Mutating a minibinder against a TonB C-terminal domain

The target is a TonB C-terminal domain-containing protein from Nitrobacteraceae, possibly just one domain of it.

Target sequence: MLSAAPVRAEEFRAADQAPPSWGRFARLVKDRFEERVAADDAVANRFRAWVAGQSGKENGPPPSLVVRAWLNPDGTVEKVGFAALADAHATEDLRTILTRGNIGEAPPPDMLQPLNLRFSLNPGK

The binder is a 67-residue miniprotein with three helices and a strand.

Starting sequence: QPPPPPPAEFFAELMDDKEFEKEMKKAEKALEKALKEAEKAGNKAAAKRLRRRPFIFISVYFSYPVQ

Predicted complex (target, then binder):
Amino acid sequence: MLSAAPVRAEEFRAADQAPPSWGRFARLVKDRFEERVAADDAVANRFRAWVAGQSGKENGPPPSLVVRAWLNPDGTVEKVGFAALADAHATEDLRTILTRGNIGEAPPPDMLQPLNLRFSLNPGK
Amino acid sequence: QPPPPPPAEFFAELMDDKEFEKEMKKAEKALEKALKEAEKAGNKAAAKRLRRRPFIFISVYFSYPVQ
Repeated sequence: MLSAAPVRAEEFRAADQAPPSWGRFARLVKDRFEERVAADDAVANRFRAWVAGQSGKENGPPPSLVVRAWLNPDGTVEKVGFAALADAHATEDLRTILTRGNIGEAPPPDMLQPLNLRFSLNPGK
Repeated sequence: QPPPPPPAEFFAELMDDKEFEKEMKKAEKALEKALKEAEKAGNKAAAKRLRRRPFIFISVYFSYPVQ
């Protein structure tokens, strides 16, 4: 009880400092998630419209969001965890977007999980 | 149930804003190049998909136990 600040029990390192197989899988997850957010479907279109319309406003998206992702051995996404967005529908839309479908490969069996993803929610013009 | 996400301030220290901004700008330039190549090749589906990608950028990190 002598520490004045929280003691971090873990260290975060970028995917390019990980074993090559972990880095390749992490890149695949990044690509799939970016593709799913960019998809031309009702859920993804609604999420992107909320981000674009509310960016910079008091109850808009944070400029940066950290998401944890857990992957099943069959390449599906088991679950994701992130701080709730101010809009409940946007929160559920993002969860749906990130958990649908298969990554396309099984995660390396020795890979550390969850993956920690930092999202930039800066809409382009 | 998944554990709650760590406090936001811990993830702000995950990669300082300078490193994250550098990675994001690098990705923006790569996307601009890929978009130009898709348009030059007449690949309408790829170009449409790539125009949506500057909307978000994702970096992935692994969490290691402290030694």

The site centres on the target strand from L115 to L121 and the neighbouring helical surface bearing W22, A26, K30 and V37. All structures here are computed, and outcomes come from scoring their interfaces, not from measurement. Each round mutates the best binder so far, called the template, and is compared with it.

Round 1 combines F11K, I56A and V60F, and the variant is predicted to bind far worse than the start. It has no reliable pose, so only the old contacts can guide us. Binder F11 rests on target F12 and V66, I56 on target V37, and V60 on target A26, L115 and L117. Disturbing any of these nonpolar contacts could be responsible.

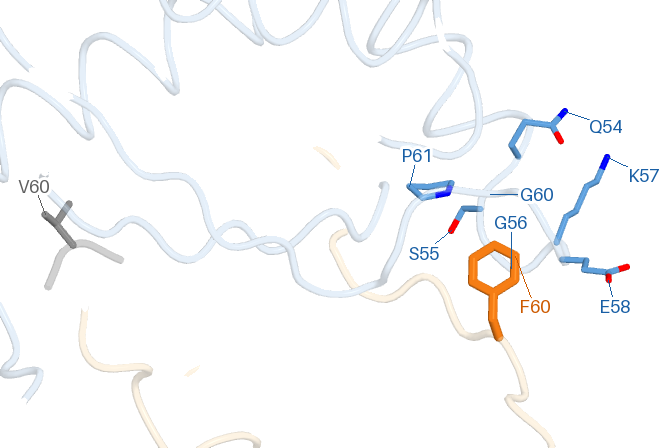
V60F is overlaid on the earlier pose near target Q54 to E58, with the old side chain gray, the new one orange and target residues blue. Only one of the repeated predictions is pictured each time, with dashes for its possible hydrogen bonds; some don't hold up in repeat predictions, and the text doesn't count them.

With F11Q, F55V and F57L in round 2, the design scores below the template. Its placement is uncertain, but each mutation removes an aromatic ring. Those of binder F11 and F55 lie against the target, the latter on target R48, A52 and P123, so lost packing is a plausible cause.

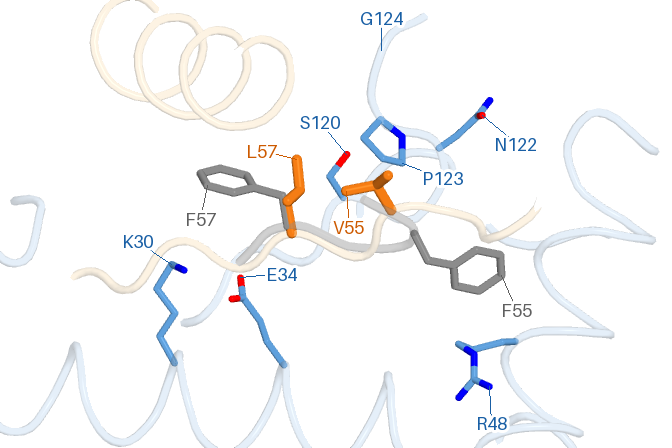
F55V and F57L are shown with target K30, E34, R48 and P123.

Round 3 tries E13W, F57Q and Y64H, and the modelled interface deteriorates. Again no dependable pose emerges. Binder E13 has no stable target contact, and F57 pairs with target S120 through its backbone. Binder Y64 lies against target R13, W22 and L112, which a smaller, more polar histidine may cover less well.

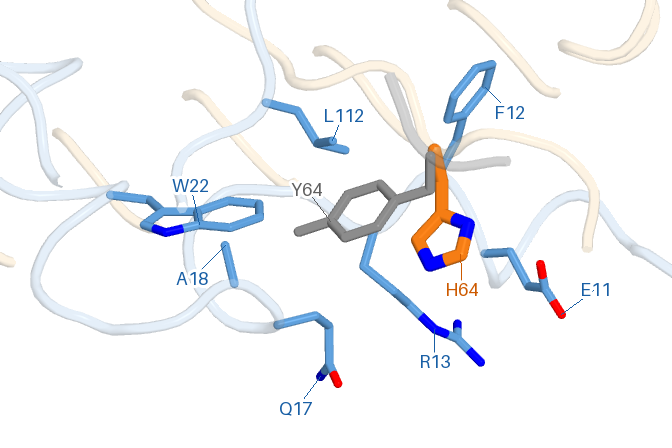
Y64H appears with target R13, W22 and L112.

F11L and I56V make up round 4, and the result is predicted to bind better. Leucine in the first helix gives up target F12 but keeps target V66. Valine, whose branched shape suits a strand, stays on target V37 and also touches F119. Binder D17 loses its salt bridge to target R118, while the binder's N-terminal prolines find new contacts. Both mutations enter the template.

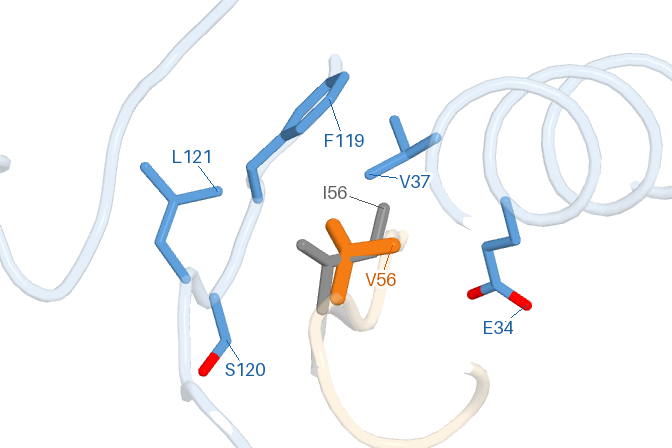
I56V is drawn with target E34, V37 and F119.

In round 5, P54L, F57Y and Y61A score above the template. Position 54 still only grazes target N122, and Y57 keeps the backbone bond to target S120. Alanine 61 gives up packing on target R13, A14 and N116 but retains its backbone bonds to N116, suggesting that the ring is dispensable. Binder F55 adds target V37 and L121, and the D17 salt bridge returns. All three mutations are kept.

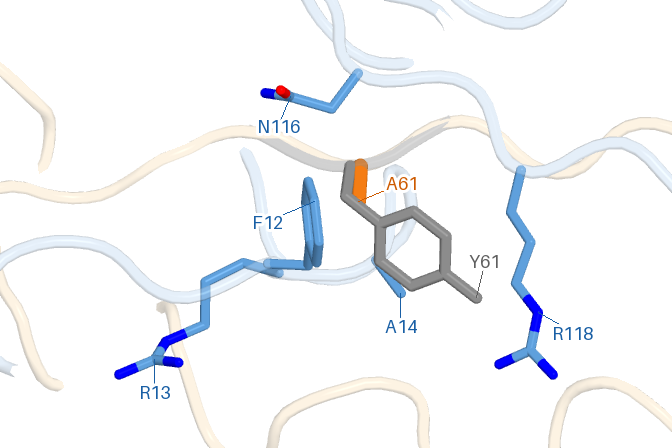
Y61A is shown beside target R13, A14 and N116.

Round 6 introduces P3K and R52K, and the modelled interface deteriorates sharply, leaving no trustworthy pose. Binder P3 has no lasting contact in the template. R52, in the third helix, hydrogen-bonds to the backbone of target A38 and lies against target D40 and R48. Lysine keeps the charge but lacks arginine's flat, hydrogen-bonding head, which may matter here.

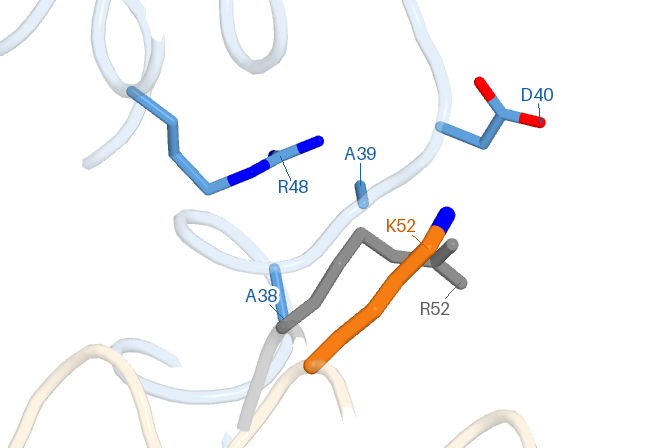
R52K appears with target A38, D40 and R48.

Round 7, with F10E, L11A and V66P, scores far below the template. Binder E10 gains a salt bridge to target R68 and A11 touches target V66, but the proline at binder position 66 lets go of target A9. Binder A61 also loses a backbone hydrogen bond to target N116. Weaker strand pairing, or less nonpolar bulk in the first helix, may outweigh the gains.

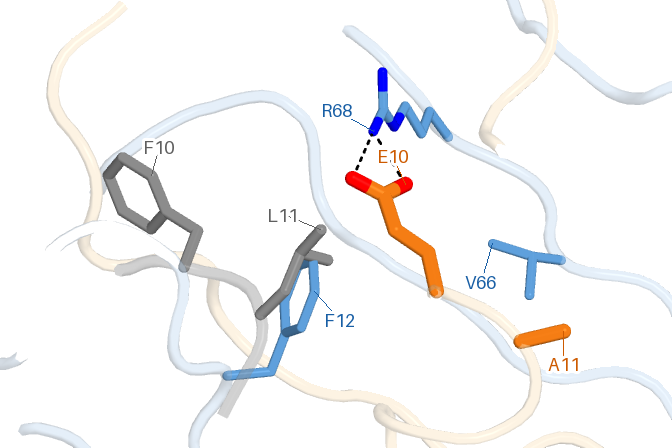
F10E and L11A are shown with target F12, V66 and R68, the old binder overlaid on the new pose.

Next, round 8 pairs L11K with A61Y, and the design is predicted to bind much worse. No pose is reliable. Tyrosine 61 was accommodated in earlier templates, so suspicion leans toward the lysine, as in round 1. Binder L11 has no persistent target contact at this stage, however, so the contacts offer no explanation.

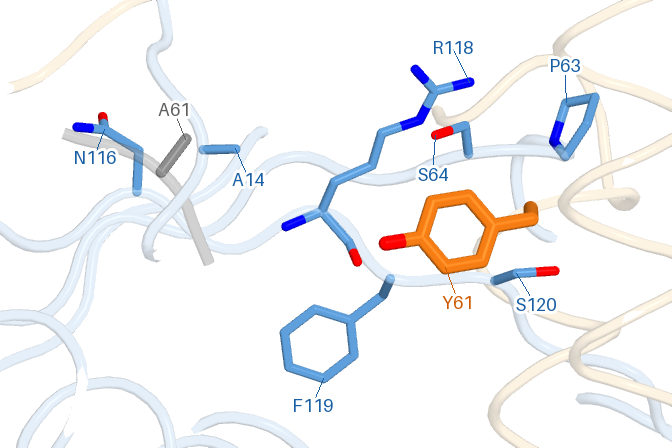
A61Y is overlaid on the earlier pose with target A14, N116 and R118.

L11K returns in round 9 alongside D17E and S59G, and the variant falls far below the template in score, without a settled pose. Glutamate lengthens the binder side chain that pairs with target R118. Glycine could loosen the strand where binder S59 bonds to that arginine's backbone. Neither effect can be separated from the lysine's.

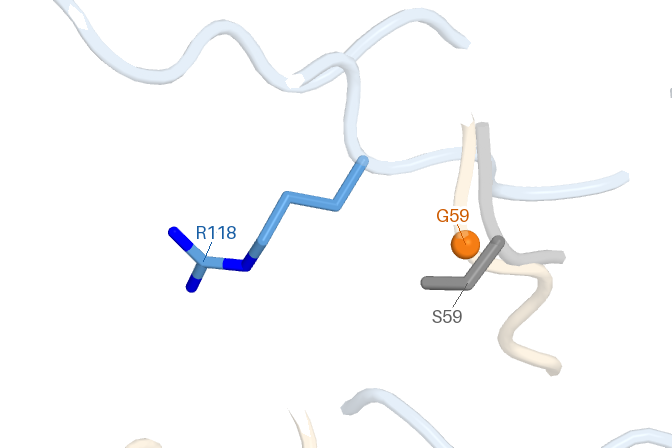
S59G is drawn with target R118.

Round 10 makes E28A, R52S and F62L, and the modelled interface deteriorates. Binder position 28 has little contact to lose. Serine 52 touches target A38 but lacks arginine's hydrogen bond and its reach to target D40 and R48. Leucine 62 holds target W22, M111 and L115 yet loses A15, A18 and A26, suggesting that it underfills this hydrophobic pocket.

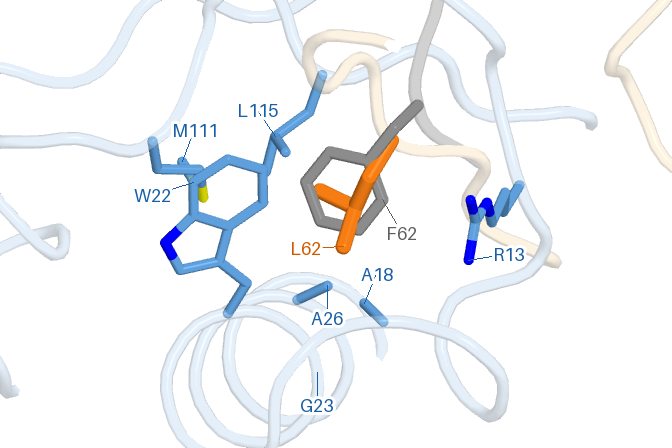
F62L appears among target A18, W22, A26, M111 and L115.

With M15W, Y57L, I58W and V60Y, round 11 is predicted to bind far worse. The complex cannot be placed with confidence. Binder I58 normally nestles against target F33, E34, L117 and F119, where tryptophan may be too large, and tyrosine 60 brings a hydroxyl to a nonpolar patch. The other two mutations could also contribute.

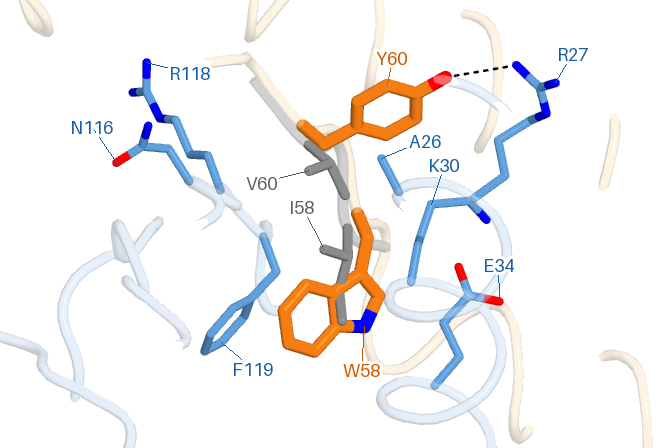
I58W and V60Y are shown with target A26, K30, E34 and F119.

Round 12 brings A8Q, M15F and A46L, and the modelled interface improves. Binder Q8 hydrogen-bonds to the backbone of target V66 and touches A83. Where methionine only brushed target R118, F15 spreads across target V66, N116, L117 and R118. Binder L46 stays out of contact. The first helix's firmer seat probably offsets the backbone bonds lost by binder V60 and Y64, and this variant becomes the template.

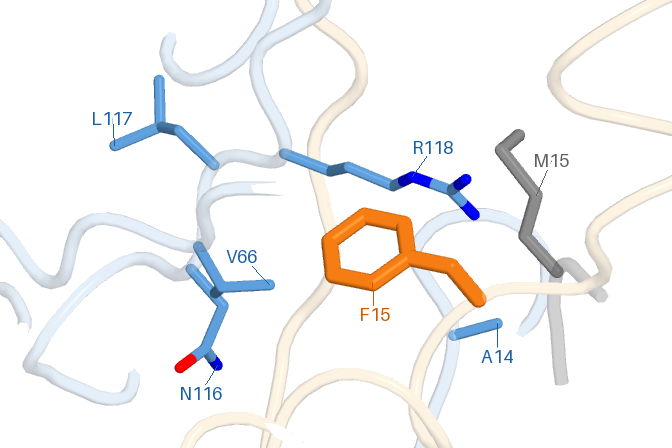
M15F is drawn with target V66, N116, L117 and R118.

In round 13, S59F and V66P score far below the template. Binder F59 keeps the backbone bond to target R118 but gains no packing for its ring. Proline 66 shifts the binder's tail from target E11 to A9 and E10, while binder P5 and P6 lose target F82 and R68. These changes do not clearly explain so large a drop.

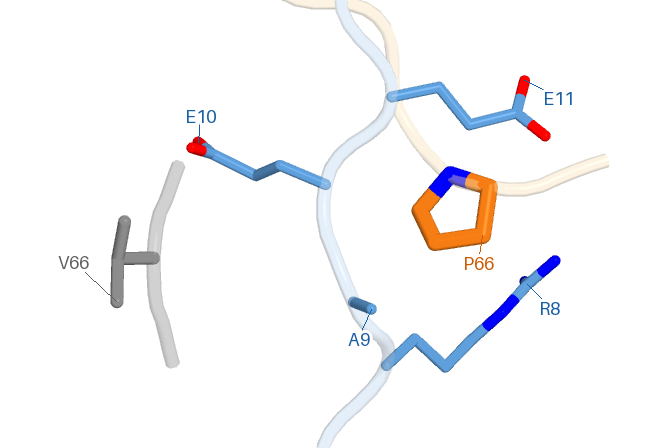
V66P is shown with target R8 to E11, the old binder overlaid on the new pose.

D17M, E32D and I58F follow in round 14, and the modelled interface deteriorates greatly. Methionine 17 trades a salt bridge with target R118 for simple packing, and position 32 remains out of contact. Phenylalanine 58 reaches target R27 but loses F33, E34 and the backbone hydrogen bonds to K30 and E34. The ring may prevent the binder strand from sitting close to the target helix.

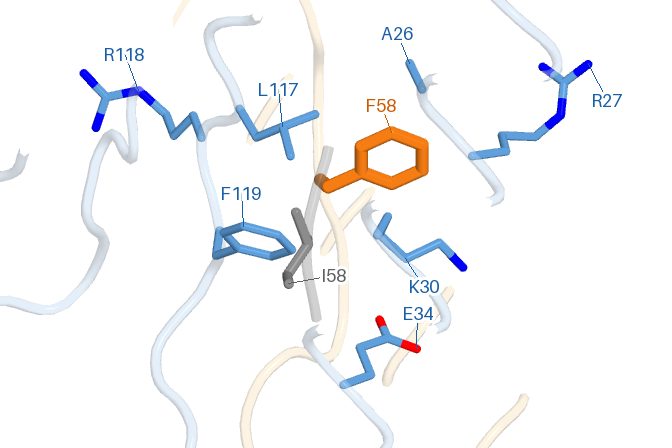
I58F appears with target R27, K30, E34, L117 and F119.

Round 15 combines A12L, M24E, E28V and V60F, and the design is predicted to bind better. Binder L12 covers target V66 and R118. E24, in the second helix, forms a salt bridge with target R118 and a hydrogen bond with S120, and binder E21 also engages R118 as D17 releases it. Binder V28 exchanges a salt bridge with target K125 for packing on P123.

Binder F60 leaves target L117 and lies along A26, R27 and K30, whose long side chains offer nonpolar stems. V60F was also part of round 1, so that loss may reflect its companions or the different template. All four mutations carry forward.

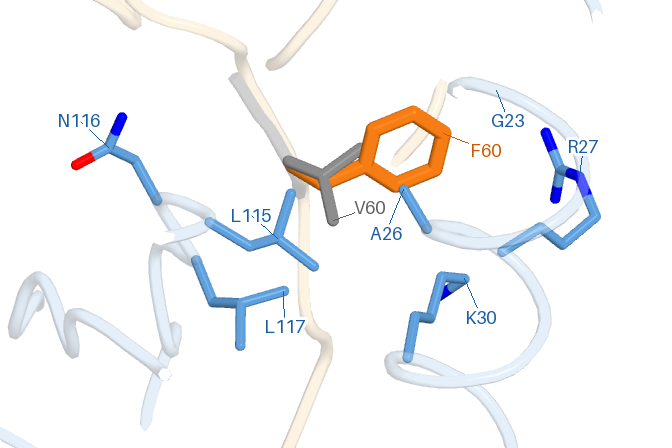
V60F is drawn with target A26, R27, K30 and L117.

Round 16, with K25R, R49K and S59F, scores far below the new template. Binder positions 25 and 49 make no stable target contact before or after. F59 again keeps only the backbone bond to target R118, but the pose shifts, and binder Q8 and L14 lose contacts with target V66, A83 and N116. A bulky residue at 59 may crowd the first helix out of place.

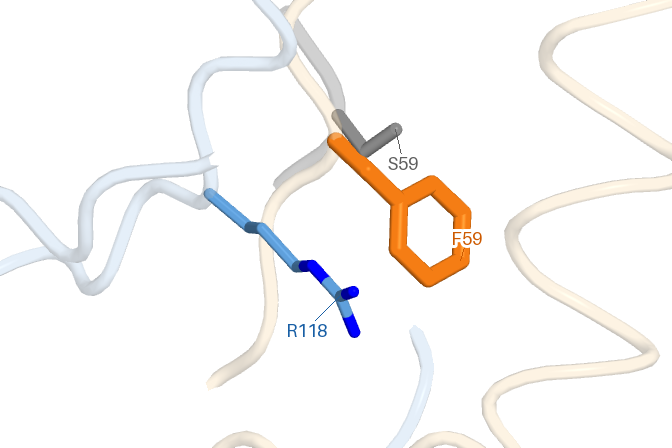
S59F is shown with target R118.

I58H, S59Y and Y64G, in round 17, are predicted to bind much worse and yield no reliable pose. Histidine puts a polar ring where isoleucine meets target F33, L117 and F119, and tyrosine again enlarges position 59. Glycine removes the side chain with which binder Y64 covers target W22 and L112 and hydrogen-bonds to the backbone of Q17 and A18.

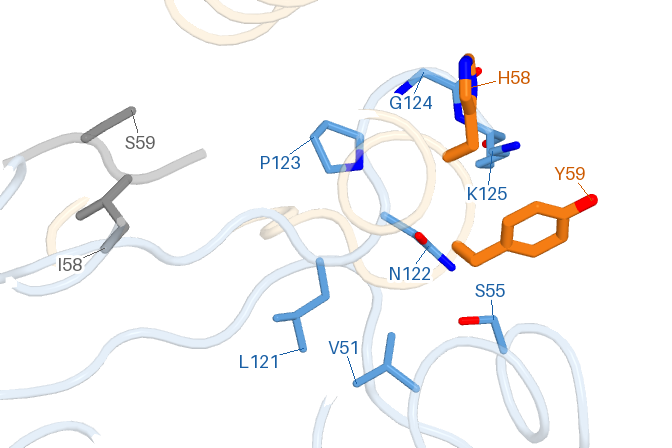
I58H and S59Y are overlaid on the earlier pose with target V51, L121 and P123.

In round 18, P5E, F62Y and P65E make the modelled interface deteriorate sharply, and the pose is uncertain. Binder P5 only skims target R68, while P65 rests on target L112, a poor partner for glutamate. Tyrosine 62 adds a hydroxyl in the pocket around target W22 and M111, where burying it could be costly.

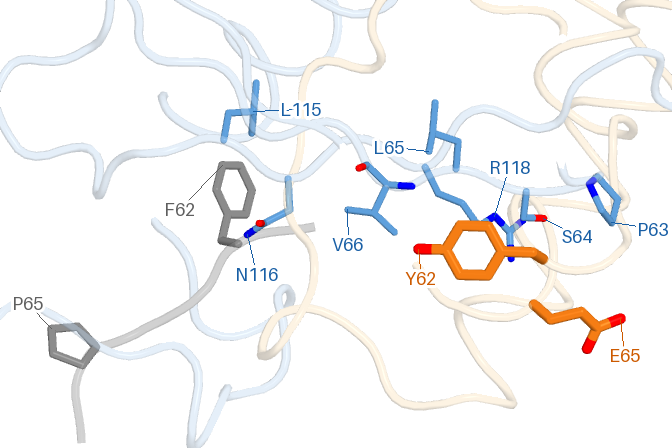
F62Y and P65E are overlaid on the earlier pose with target V66, L115 and N116.

Round 19 tries F15Q, R52P and P65V, and scores far below the template. Glutamine 15 holds none of the ring's contacts, and binder Q8 and L11 lose contacts too. Proline 52 drops the hydrogen bond to target A38 and may distort its helix. Valine 65 still touches target L112, so the first two mutations are the likelier causes.

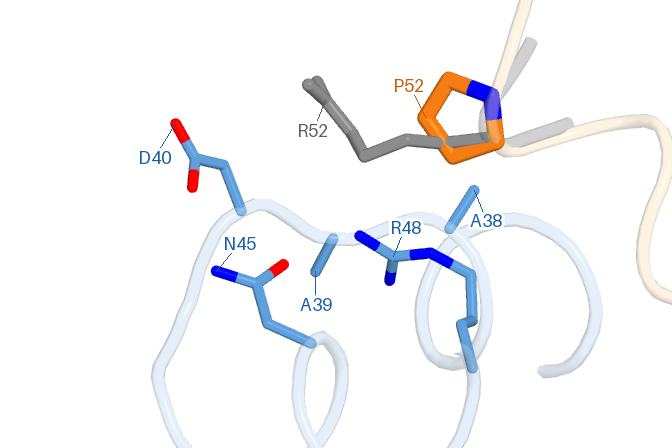
R52P appears with target A38, D40 and R48.

The best design overall is the template from round 15. It has a confidently modelled interface and is predicted to bind far better than the start.

Final sequence: QPPPPPPQEFLLELFDDKEFEKEEKKAVKALEKALKEAEKAGNKALAKRLRRRLFVYISFAFSYPVQ

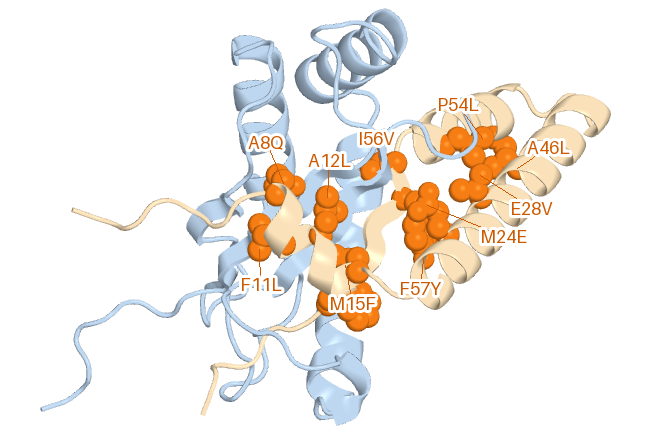
The final complex shows the target in pale blue and the binder in pale orange, with side chains changed from the start as orange spheres.

Because mutations always came in groups, the lessons about single positions are inferences. The predictions favor a binder strand whose residues 57, 59 and 61 pair through their backbones with target S120, R118 and N116. Tyrosine suits 57, serine suits 59, and alanine is enough at 61. Between these, valine 56 and isoleucine 58 fit against target V37, F33 and F119, while phenylalanine 60 covers target A26, R27 and K30. Beyond the strand, binder F62 and Y64 supply aromatic surface around target W22.

In the binder's helices, the predictions favor glutamine 8, leucines 11 and 12 and phenylalanine 15 around target V66, with glutamates 21 and 24 facing target R118. Arginine 52 bonds to target A38, and phenylalanine 55 lies on target R48, V51 and A52. The changes to avoid, each seen only in lower-scoring variants, are lysine at 11, rings at 58 or 59, glycine at 59, proline at binder position 66, and replacement of binder R52, F62 or Y64.